# Mutating an antibody Fv against a Bacteroides DUF1871 domain-containing protein

The target, a DUF1871 domain-containing protein from Bacteroides: MKTKIEMINQILVEWDPIGVGPELAIDEYQGYIPTILQFCYDKKKLMACLRNIAINEMGLECDLNNKKYNSDIQLICDRIIQTYNIYL

The starting Fv, numbered sequentially along each chain: VH: QVQLVQSGAEVKKPGASVKVSCKASGYTFTVFFIGWFRQAPGQGLEWIGDIDPYDGEANYNEIFKGKATMTADTSTNTAYMELSSLRSEDTAVYYCSRPNTNGPLAYWGQGTLVTVSS VL: DIQMTQRPDSLSASVGDRVTMSCKSSQSIYDSFLGKNLLTWYQQKPGQPPKLLIYWASFRASGVPDRFSGSGSGTDFTFTISSLQPEDIATYYCQNNLKGLVTFGQGTKVEIK

The predicted pose of the binder on its target:
């Protein structure tokens, strides 16, 4: 009986790109969910959305060519899209 | 401070090609798709396609497949749209555009007039 | 593809008048996952690119005067200028962006009497 918002928040908590830890992460990423929801229809658009959030909203200075960083974004996108498909 | 600055007006003969540039500044070029549109004189806006500058992959409106080619150069933060086999019907103002975070097209280039005449 | 039809094609009104125009989509542009209608309104003046006014059918973009508003849902949308000003002479376009499919209406041209 989890809402789509709660399911997506759990994915962001597990990702925790700032590294605030599981207890603080529950509240840290909720503000990005409305933006994320509008791109769930297209993986590439969602990946662009998450890169923008990480760099410009979270202030992370990640190299966009970093293989681990891109691997993490891709995995998170796949999980969010799976949630989207469950609730269609 | 987001800016999209397009190349200047072009006059072409039928059968030629044209390549319009769109130089982006004031943001991280690779994290937003760039859309391309045209507007014939006295008419509405027509979507040509969009491109992901991160990897250079493009989506085209079906009617422009084989006609338009979009590319992006991350070393110069510049997107390009090329039209081939120009005809008089291709006379239009061509725009590049970038969405804001919420999806609407908040940022537009100034437009590039392409005139195709014999 | 989703077609966007605007009515009227043009209108003429006096300064201070309430101006209303419609946009109809050929199918619903409500995104149930987002909970929003993916309809956008733009203003375009001659020789200029479009300017974003309204997104998600009813949300004003930053810096847009309060006299501009949007309403509607599903397939039927309305754009309103509550008190027409001389600087509002322009063509107004609606745009669908449901699932990344970008289509524009043909426009409604607004003139001052």
């Amino acid at each position: 009986m989890k809402t789509k918002i709660e399911m997506i928040n759990q994915i962001l908590v597990e990702w925790d790109p700032i590294g605030v830890g599981p207890e603080l992460a529950i509240d840290e990423y909720q503000g990005y969910i409305p933006t994320i929801l509008q791109f769930c229809y297209d993986k590439k658009k969602l990946m662009a959305c998450l890169r923008n959030i990480a760099i410009n909203e979270m202030g992370l200075e990640c190299d966009l060519n970093n293989k681990k960083y891109n691997s993490d974004i891709q995995l998170i996108c796949d999980r969010i899209i799976q949630t989207y498909n469950i609730y269609l | 401070q987001v800016q999209l600055v397009q190349s200047g007006a072009e006059v072409k003969k039928p059968g030629a090609s044209v390549k319009v540039s769109c130089k982006a500044s004031g943001y991280t070029f690779t994290v937003f798709f760039i859309g391309w549109f045209r507007q014939a004189p006295g008419q509405g806006l027509e979507w040509i396609g969009d491109i992901d500058p991160y990897d250079g992959e493009a989506n085209y409106n079906e009617i422009f497949k084989g006609k338009a080619t979009m590319t992006a150069d991350t070393s110069t933060n510049t997107a390009y749209m090329e039209l081939s086999s120009l005809r008089s019907e291709d006379t239009a103002v061509y725009y590049c555009s970038r969405p804001n975070t919420n999806g609407p097209l908040a940022y537009w280039g100034q437009g590039t007039l392409v005139t195709v005449s014999s | 593809d989703i077609q966007m039809t605007q009515r009227p094609d043009s209108l003429s009104a006096s300064v201070g008048d309430r101006v209303t125009m419609s946009c109809k989509s050929s199918q619903s542009i409500y995104d149930s996952f987002l909970g929003k209608n993916l309809l956008t309104w733009y203003q375009q003046k001659p020789g200029q690119p479009p300017k974003l006014l309204i997104y998600w059918a009813s949300f004003r973009a930053s810096g847009v005067p309060d006299r501009f508003s949007g309403s509607g849902s599903g397939t039927d949308f309305t754009f309103t200028i509550s008190s027409l000003q001389p600087e509002d002479i322009a063509t107004y376009y609606c745009q669908n962006n449901l699932k990344g499919l970008v289509t524009f209406g043909q426009g409604t041209k607004v003139e001052i009497k």

All structures and effects described here come from computational predictions of the binding interface, not from measurements.

## 1. Heavy-chain positions 55 and 57

The first variant changes heavy-chain D to T at position 55 and E to K at position 57, both in CDR-H2. Computed binding goes down sharply. D55 forms a salt bridge with target K44, which E57 grazes. The variant cannot be placed reliably, plausibly because it removes acids and adds a positive charge beside that lysine.

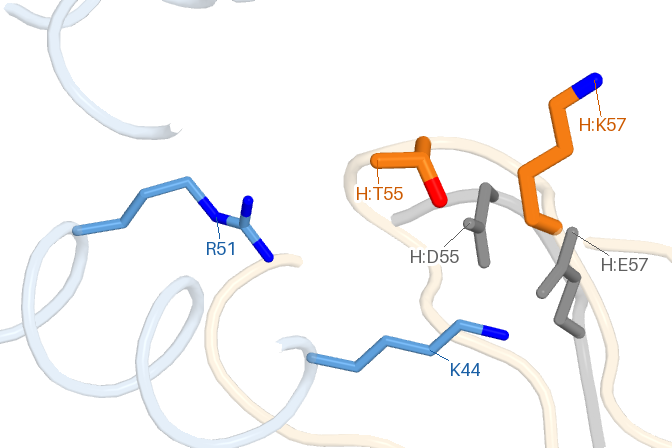
Heavy-chain D55T and E57K near target K44 and R51, with old side chains gray, new ones orange and target residues blue. The close-ups each come from a single predicted structure, whose polar contacts are dashed; the text counts only contacts that most of the models share.

## 2. Heavy-chain positions 33 and 54

Changing heavy-chain F to W at position 33 and Y to M at position 54 is predicted to be very harmful. In CDR-H1, F33 lies against the target helix bearing K44, K45 and A48. In CDR-H2, Y54 rests on target R51 and L64 and hydrogen-bonds to N70. No dependable complex emerges: tryptophan may be too bulky, and methionine lacks tyrosine's ring and hydroxyl.

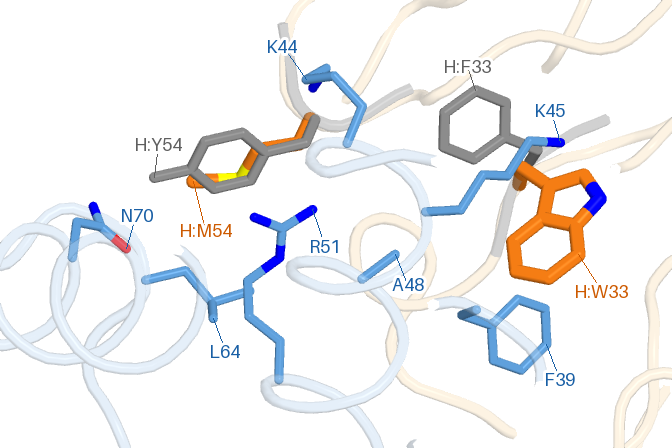
Heavy-chain F33W and Y54M with target K44, K45, A48, R51, L64 and N70.

## 3. Heavy-chain position 102 and light-chain position 33

With heavy-chain N to H at position 102 (CDR-H3) and light-chain F to I at position 33 (CDR-L1), predicted affinity increases greatly. This becomes the working design.

Histidine, like asparagine, only skims target T35 and Q38. Isoleucine keeps the packing on target K4, L37 and Y84, but gives up I8, C40 and a backbone hydrogen bond to K4. Elsewhere, heavy-chain E57 gains a salt bridge with target K44, light-chain D31 hydrogen-bonds to target Y84, and light-chain L34 reaches target P34. The smaller side chain may let the Fv settle better, though neither mutation is tested alone.

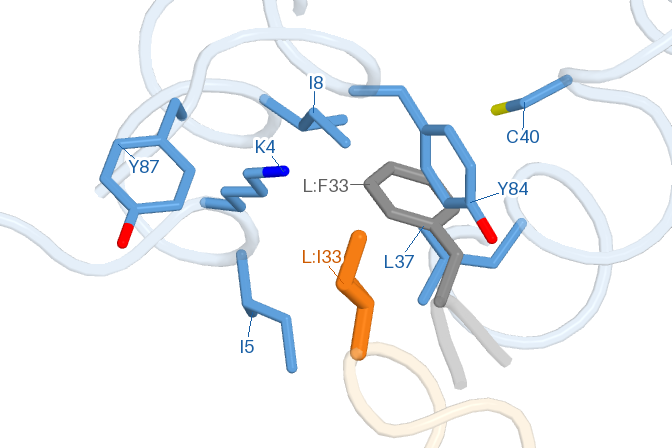
Light-chain F33I with target K4, I8, L37, C40 and Y84.

## 4. Heavy-chain position 31 and light-chain position 34

Heavy-chain V to Q at position 31 accompanies light-chain L to F at position 34, and computed binding goes far down. V31 sits against target R51 and N52, and L34 against target P34, L37 and Q38. The binding mode becomes uncertain, perhaps because these helical surfaces leave little room for larger side chains.

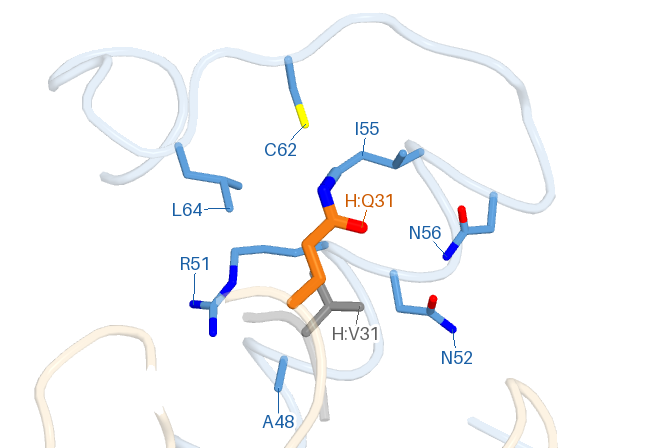
Heavy-chain V31Q with target R51, N52 and their neighbours.

## 5. Heavy-chain positions 33 and 103

The heavy-chain mutations F to L at position 33 and G to T at position 103 greatly decrease predicted affinity. No trustworthy placement results. Leucine may not cover target K44, K45 and A48 as the flat ring does, while threonine could strain CDR-H3 where glycine brushes target F39.

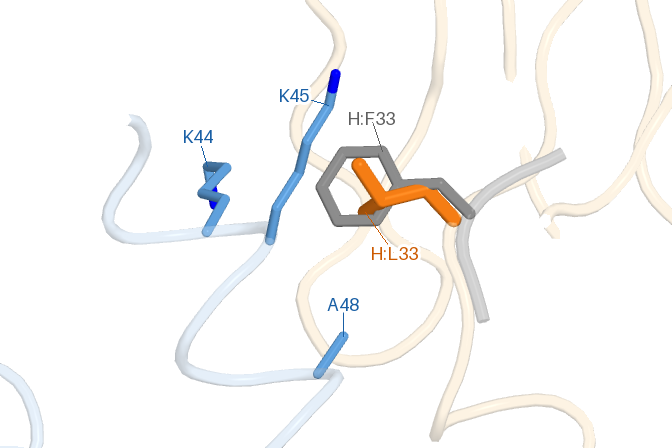
Heavy-chain F33L with target K44, K45 and A48.

## 6. Heavy-chain positions 52 and 103

Next come heavy-chain D to E at position 52 and G to K at position 103. Computed binding goes down steeply. D52 both packs against and ion-pairs with target K44, and the variant's orientation is unresolved. Glutamate preserves the charge, so either its extra length or the lysine in CDR-H3 may be responsible.

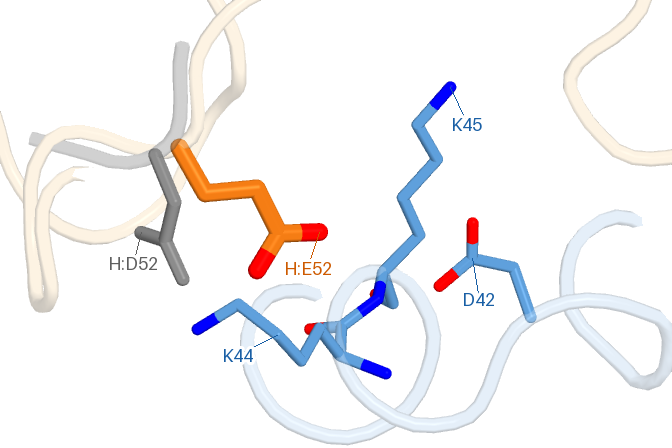
Heavy-chain D52E, laid onto the working design's pose, with target D42, K44 and K45.

## 7. Heavy-chain positions 50 and 103

Predicted affinity decreases with heavy-chain D to E at position 50 and G to Y at position 103. Glutamate retains the CDR-H2 salt bridge with target K45. Tyrosine finds no lasting partner, however, and heavy-chain F33 loses its packing on target A48, suggesting a shifted fit.

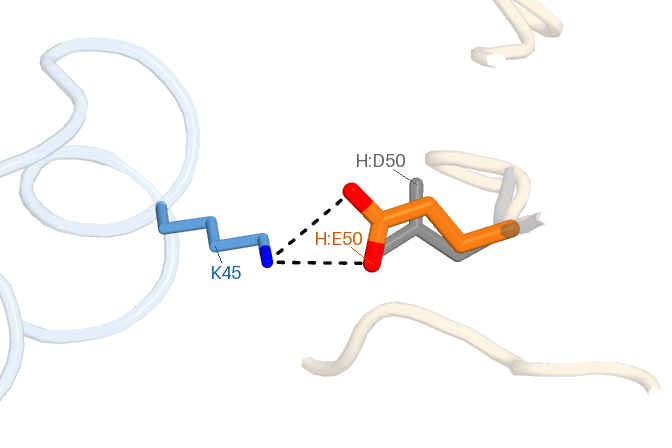
Heavy-chain D50E with target K45.

## 8. Heavy-chain positions 28 and 54

A variant with heavy-chain T to Y at position 28 and Y to F at position 54 is predicted to be strongly harmful. In the working design, Y54 hydrogen-bonds to target N70 and the backbone of L64, while T28 just reaches target N56. The complex can no longer be modelled with confidence; the missing hydroxyl or the added bulk in CDR-H1 could explain this.

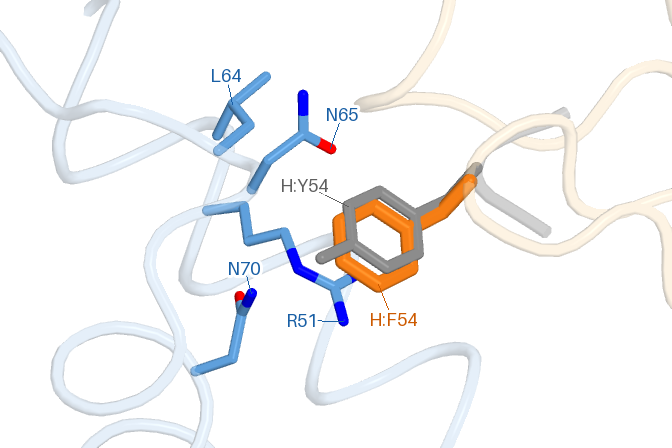
Heavy-chain Y54F with target R51, L64, N65 and N70.

## 9. Heavy-chain positions 54 and 102

Heavy-chain Y to E at position 54, with H to G at position 102, sends computed binding sharply down. No reliable pose is found. An acid might seem suited to target R51, but it probably cannot replace the ring's packing there and on L64. Glycine may also loosen CDR-H3 near target T35 and Q38.

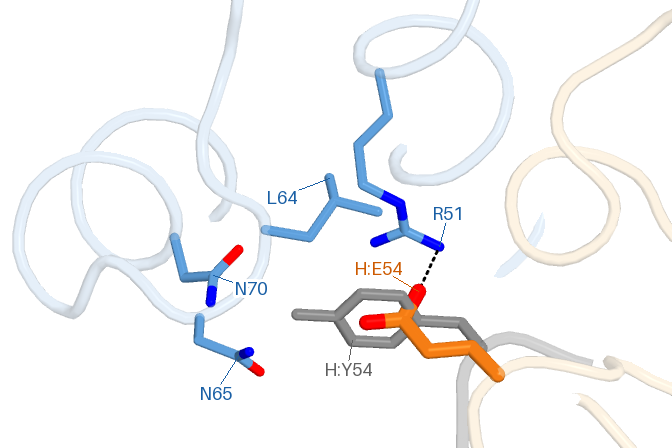
Heavy-chain Y54E with target R51, L64, N65 and N70.

## 10. Heavy-chain positions 50 and 101

When heavy-chain D changes to W at position 50 and T to N at position 101, predicted affinity decreases greatly. The variant's position on the target is unclear. Tryptophan cannot form the salt bridge with target K45, a likelier cause than disturbing T101's light contacts with target T35, F39, N52 and E57.

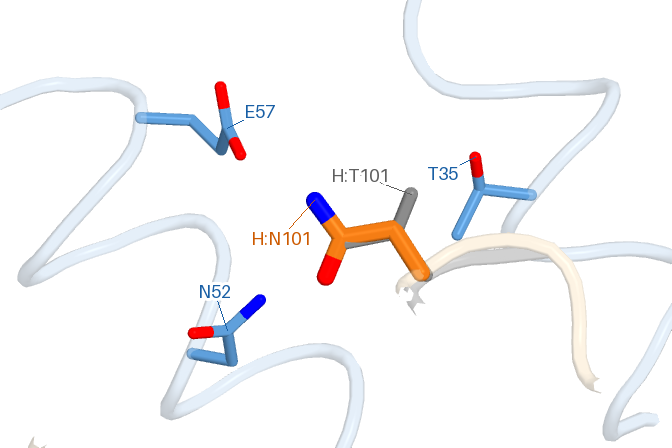
Heavy-chain T101N, laid onto the working design's pose, with target T35, N52 and E57.

## 11. Heavy-chain position 104 and light-chain position 38

Heavy-chain P to A at position 104 and light-chain L to Q at position 38 are together predicted to be helpful, and both enter the working design.

In CDR-L1, leucine only grazes target Q38, whereas glutamine hydrogen-bonds to it, amide suiting amide. This may outweigh the loss of light-chain D31's bond to target Y84 and light-chain W56's packing on target Q38. Neither residue at heavy-chain position 104 engages the target steadily, but an effect through CDR-H3 shape remains possible.

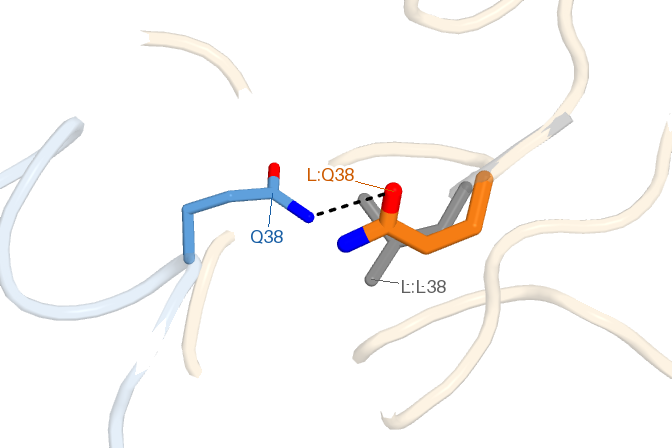
Light-chain L38Q with target Q38.

## 12. Heavy-chain position 33 and light-chain position 34

Combining heavy-chain F to V at position 33 with light-chain L to F at position 34 brings computed binding far down. The docking becomes unreliable. Valine is probably too small to span target K44, K45 and A48, and phenylalanine may crowd the site where leucine meets target P34 and L37.

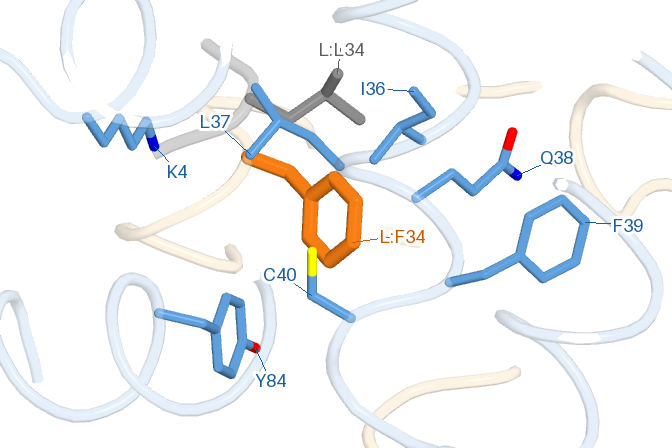
Light-chain L34F with target L37, Q38 and their neighbours.

## 13. Heavy-chain positions 30 and 33

Heavy-chain T to S at position 30 and F to I at position 33 produce a large decrease in predicted affinity. Serine skims target L64 just as threonine does. Isoleucine retains target A48 but loses K44 and K45, suggesting that the phenyl ring matters for covering the lysines' hydrocarbon stems.

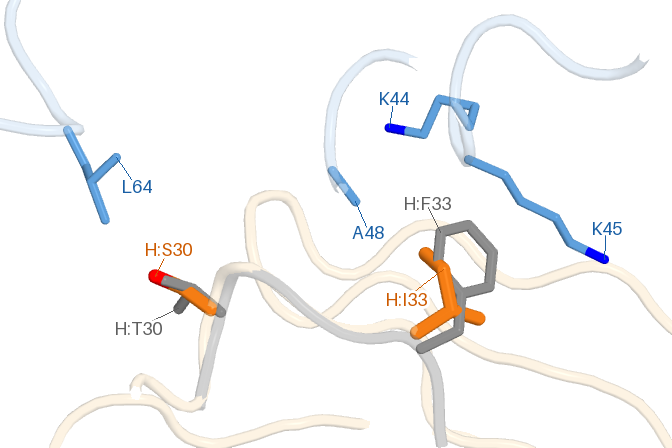
Heavy-chain F33I and T30S with target K44, K45, A48 and L64.

## 14. Heavy-chain position 31 and light-chain position 33

This variant carries heavy-chain V to H at position 31 and light-chain I to E at position 33, a pair predicted to be very harmful. No convincing complex forms. Histidine may crowd target R51 and N52, while glutamate would put a charge against target L37 and Y84, which nearby K4 may not offset.

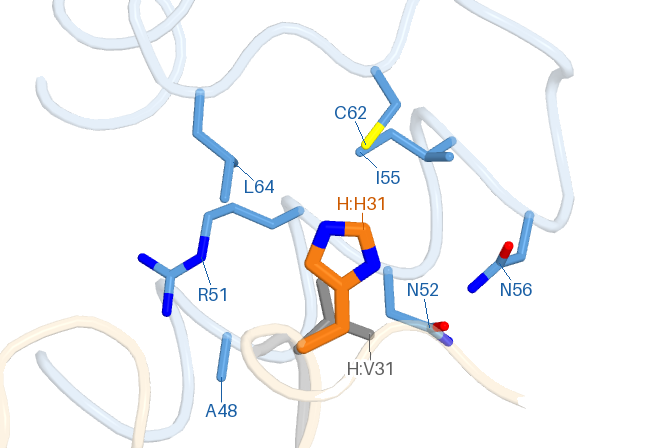
Heavy-chain V31H with target R51, N52 and their neighbours.

## 15. Heavy-chain positions 54 and 59

Computed binding goes down heavily with heavy-chain Y to R at position 54 and N to I at position 59. Arginine keeps the hydrogen bonds to target N70 and the L64 backbone, but loses the packing on L64 and sits close to target R51, probably repelling it. Isoleucine makes only glancing new contact with target D42 and K45, and light-chain I33 loses its hold on target L37.

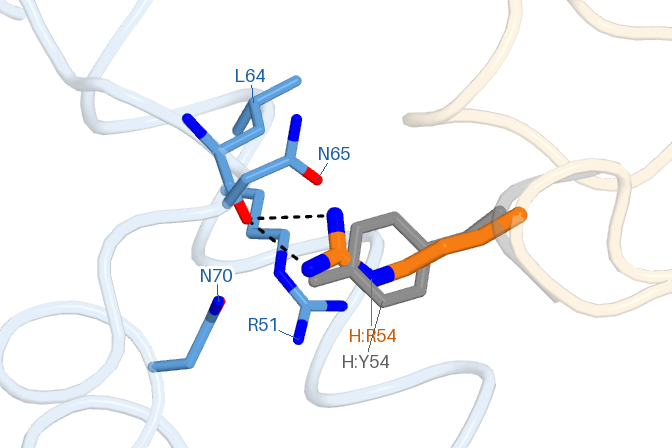
Heavy-chain Y54R with target R51, L64, N65 and N70.

## 16. Heavy-chain position 99 and light-chain position 33

With heavy-chain P to Q at position 99 and light-chain I to V at position 33, predicted affinity increases, and both mutations are kept. Glutamine brushes target F39 from CDR-H3, where proline has no steady contact. Valine packs against target K4, L37 and Y84 as isoleucine does. These small differences do not clearly explain the gain.

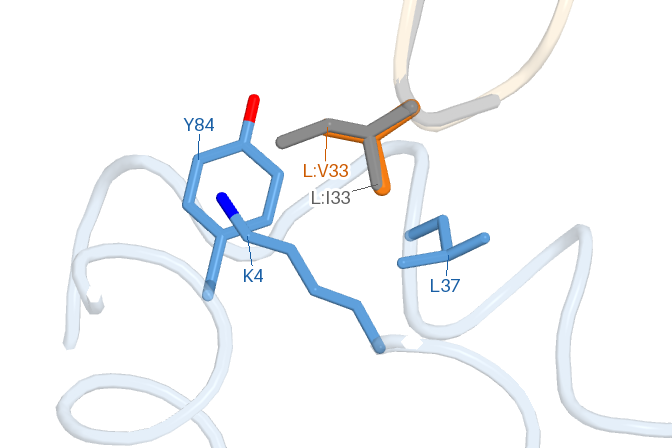
Light-chain I33V with target K4, L37 and Y84.

## What the predictions favor

Variant 16 is the best overall, with a confidently modelled interface and far higher predicted affinity than the start: VH: QVQLVQSGAEVKKPGASVKVSCKASGYTFTVFFIGWFRQAPGQGLEWIGDIDPYDGEANYNEIFKGKATMTADTSTNTAYMELSSLRSEDTAVYYCSRQNTHGALAYWGQGTLVTVSS VL: DIQMTQRPDSLSASVGDRVTMSCKSSQSIYDSVLGKNQLTWYQQKPGQPPKLLIYWASFRASGVPDRFSGSGSGTDFTFTISSLQPEDIATYYCQNNLKGLVTFGQGTKVEIK

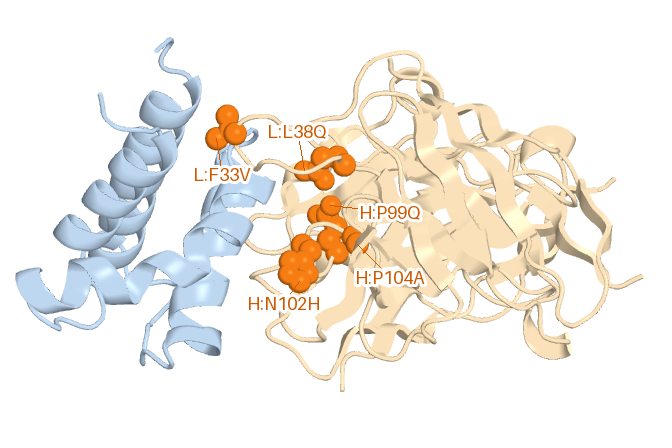
The final complex, with the target pale blue, the binder pale orange and side chains that differ from the start as orange spheres.

Because mutations come in pairs, preferences at single positions are inferences. On the heavy chain, the predictions favor acids facing the target's lysines: D50 for K45, and D52, D55 and E57 for K44. They favor a phenyl ring at position 33 over target K44, K45 and A48, tyrosine at position 54 to combine packing on target R51 and L64 with hydrogen bonding, and compact valine at position 31 against target R51 and N52.

On the light chain, they favor a small, branched hydrophobic residue at position 33 against target K4, L37 and Y84, leucine at position 34, and glutamine at position 38 to hydrogen-bond with target Q38. The final design also carries heavy-chain Q99, H102 and A104, whose individual contributions are unknown.

The predictions argue against positive charge near target K44 or R51, replacing heavy-chain F33, Y54 or G103, enlarging heavy-chain V31 or light-chain L34, and placing an acid at light-chain position 33.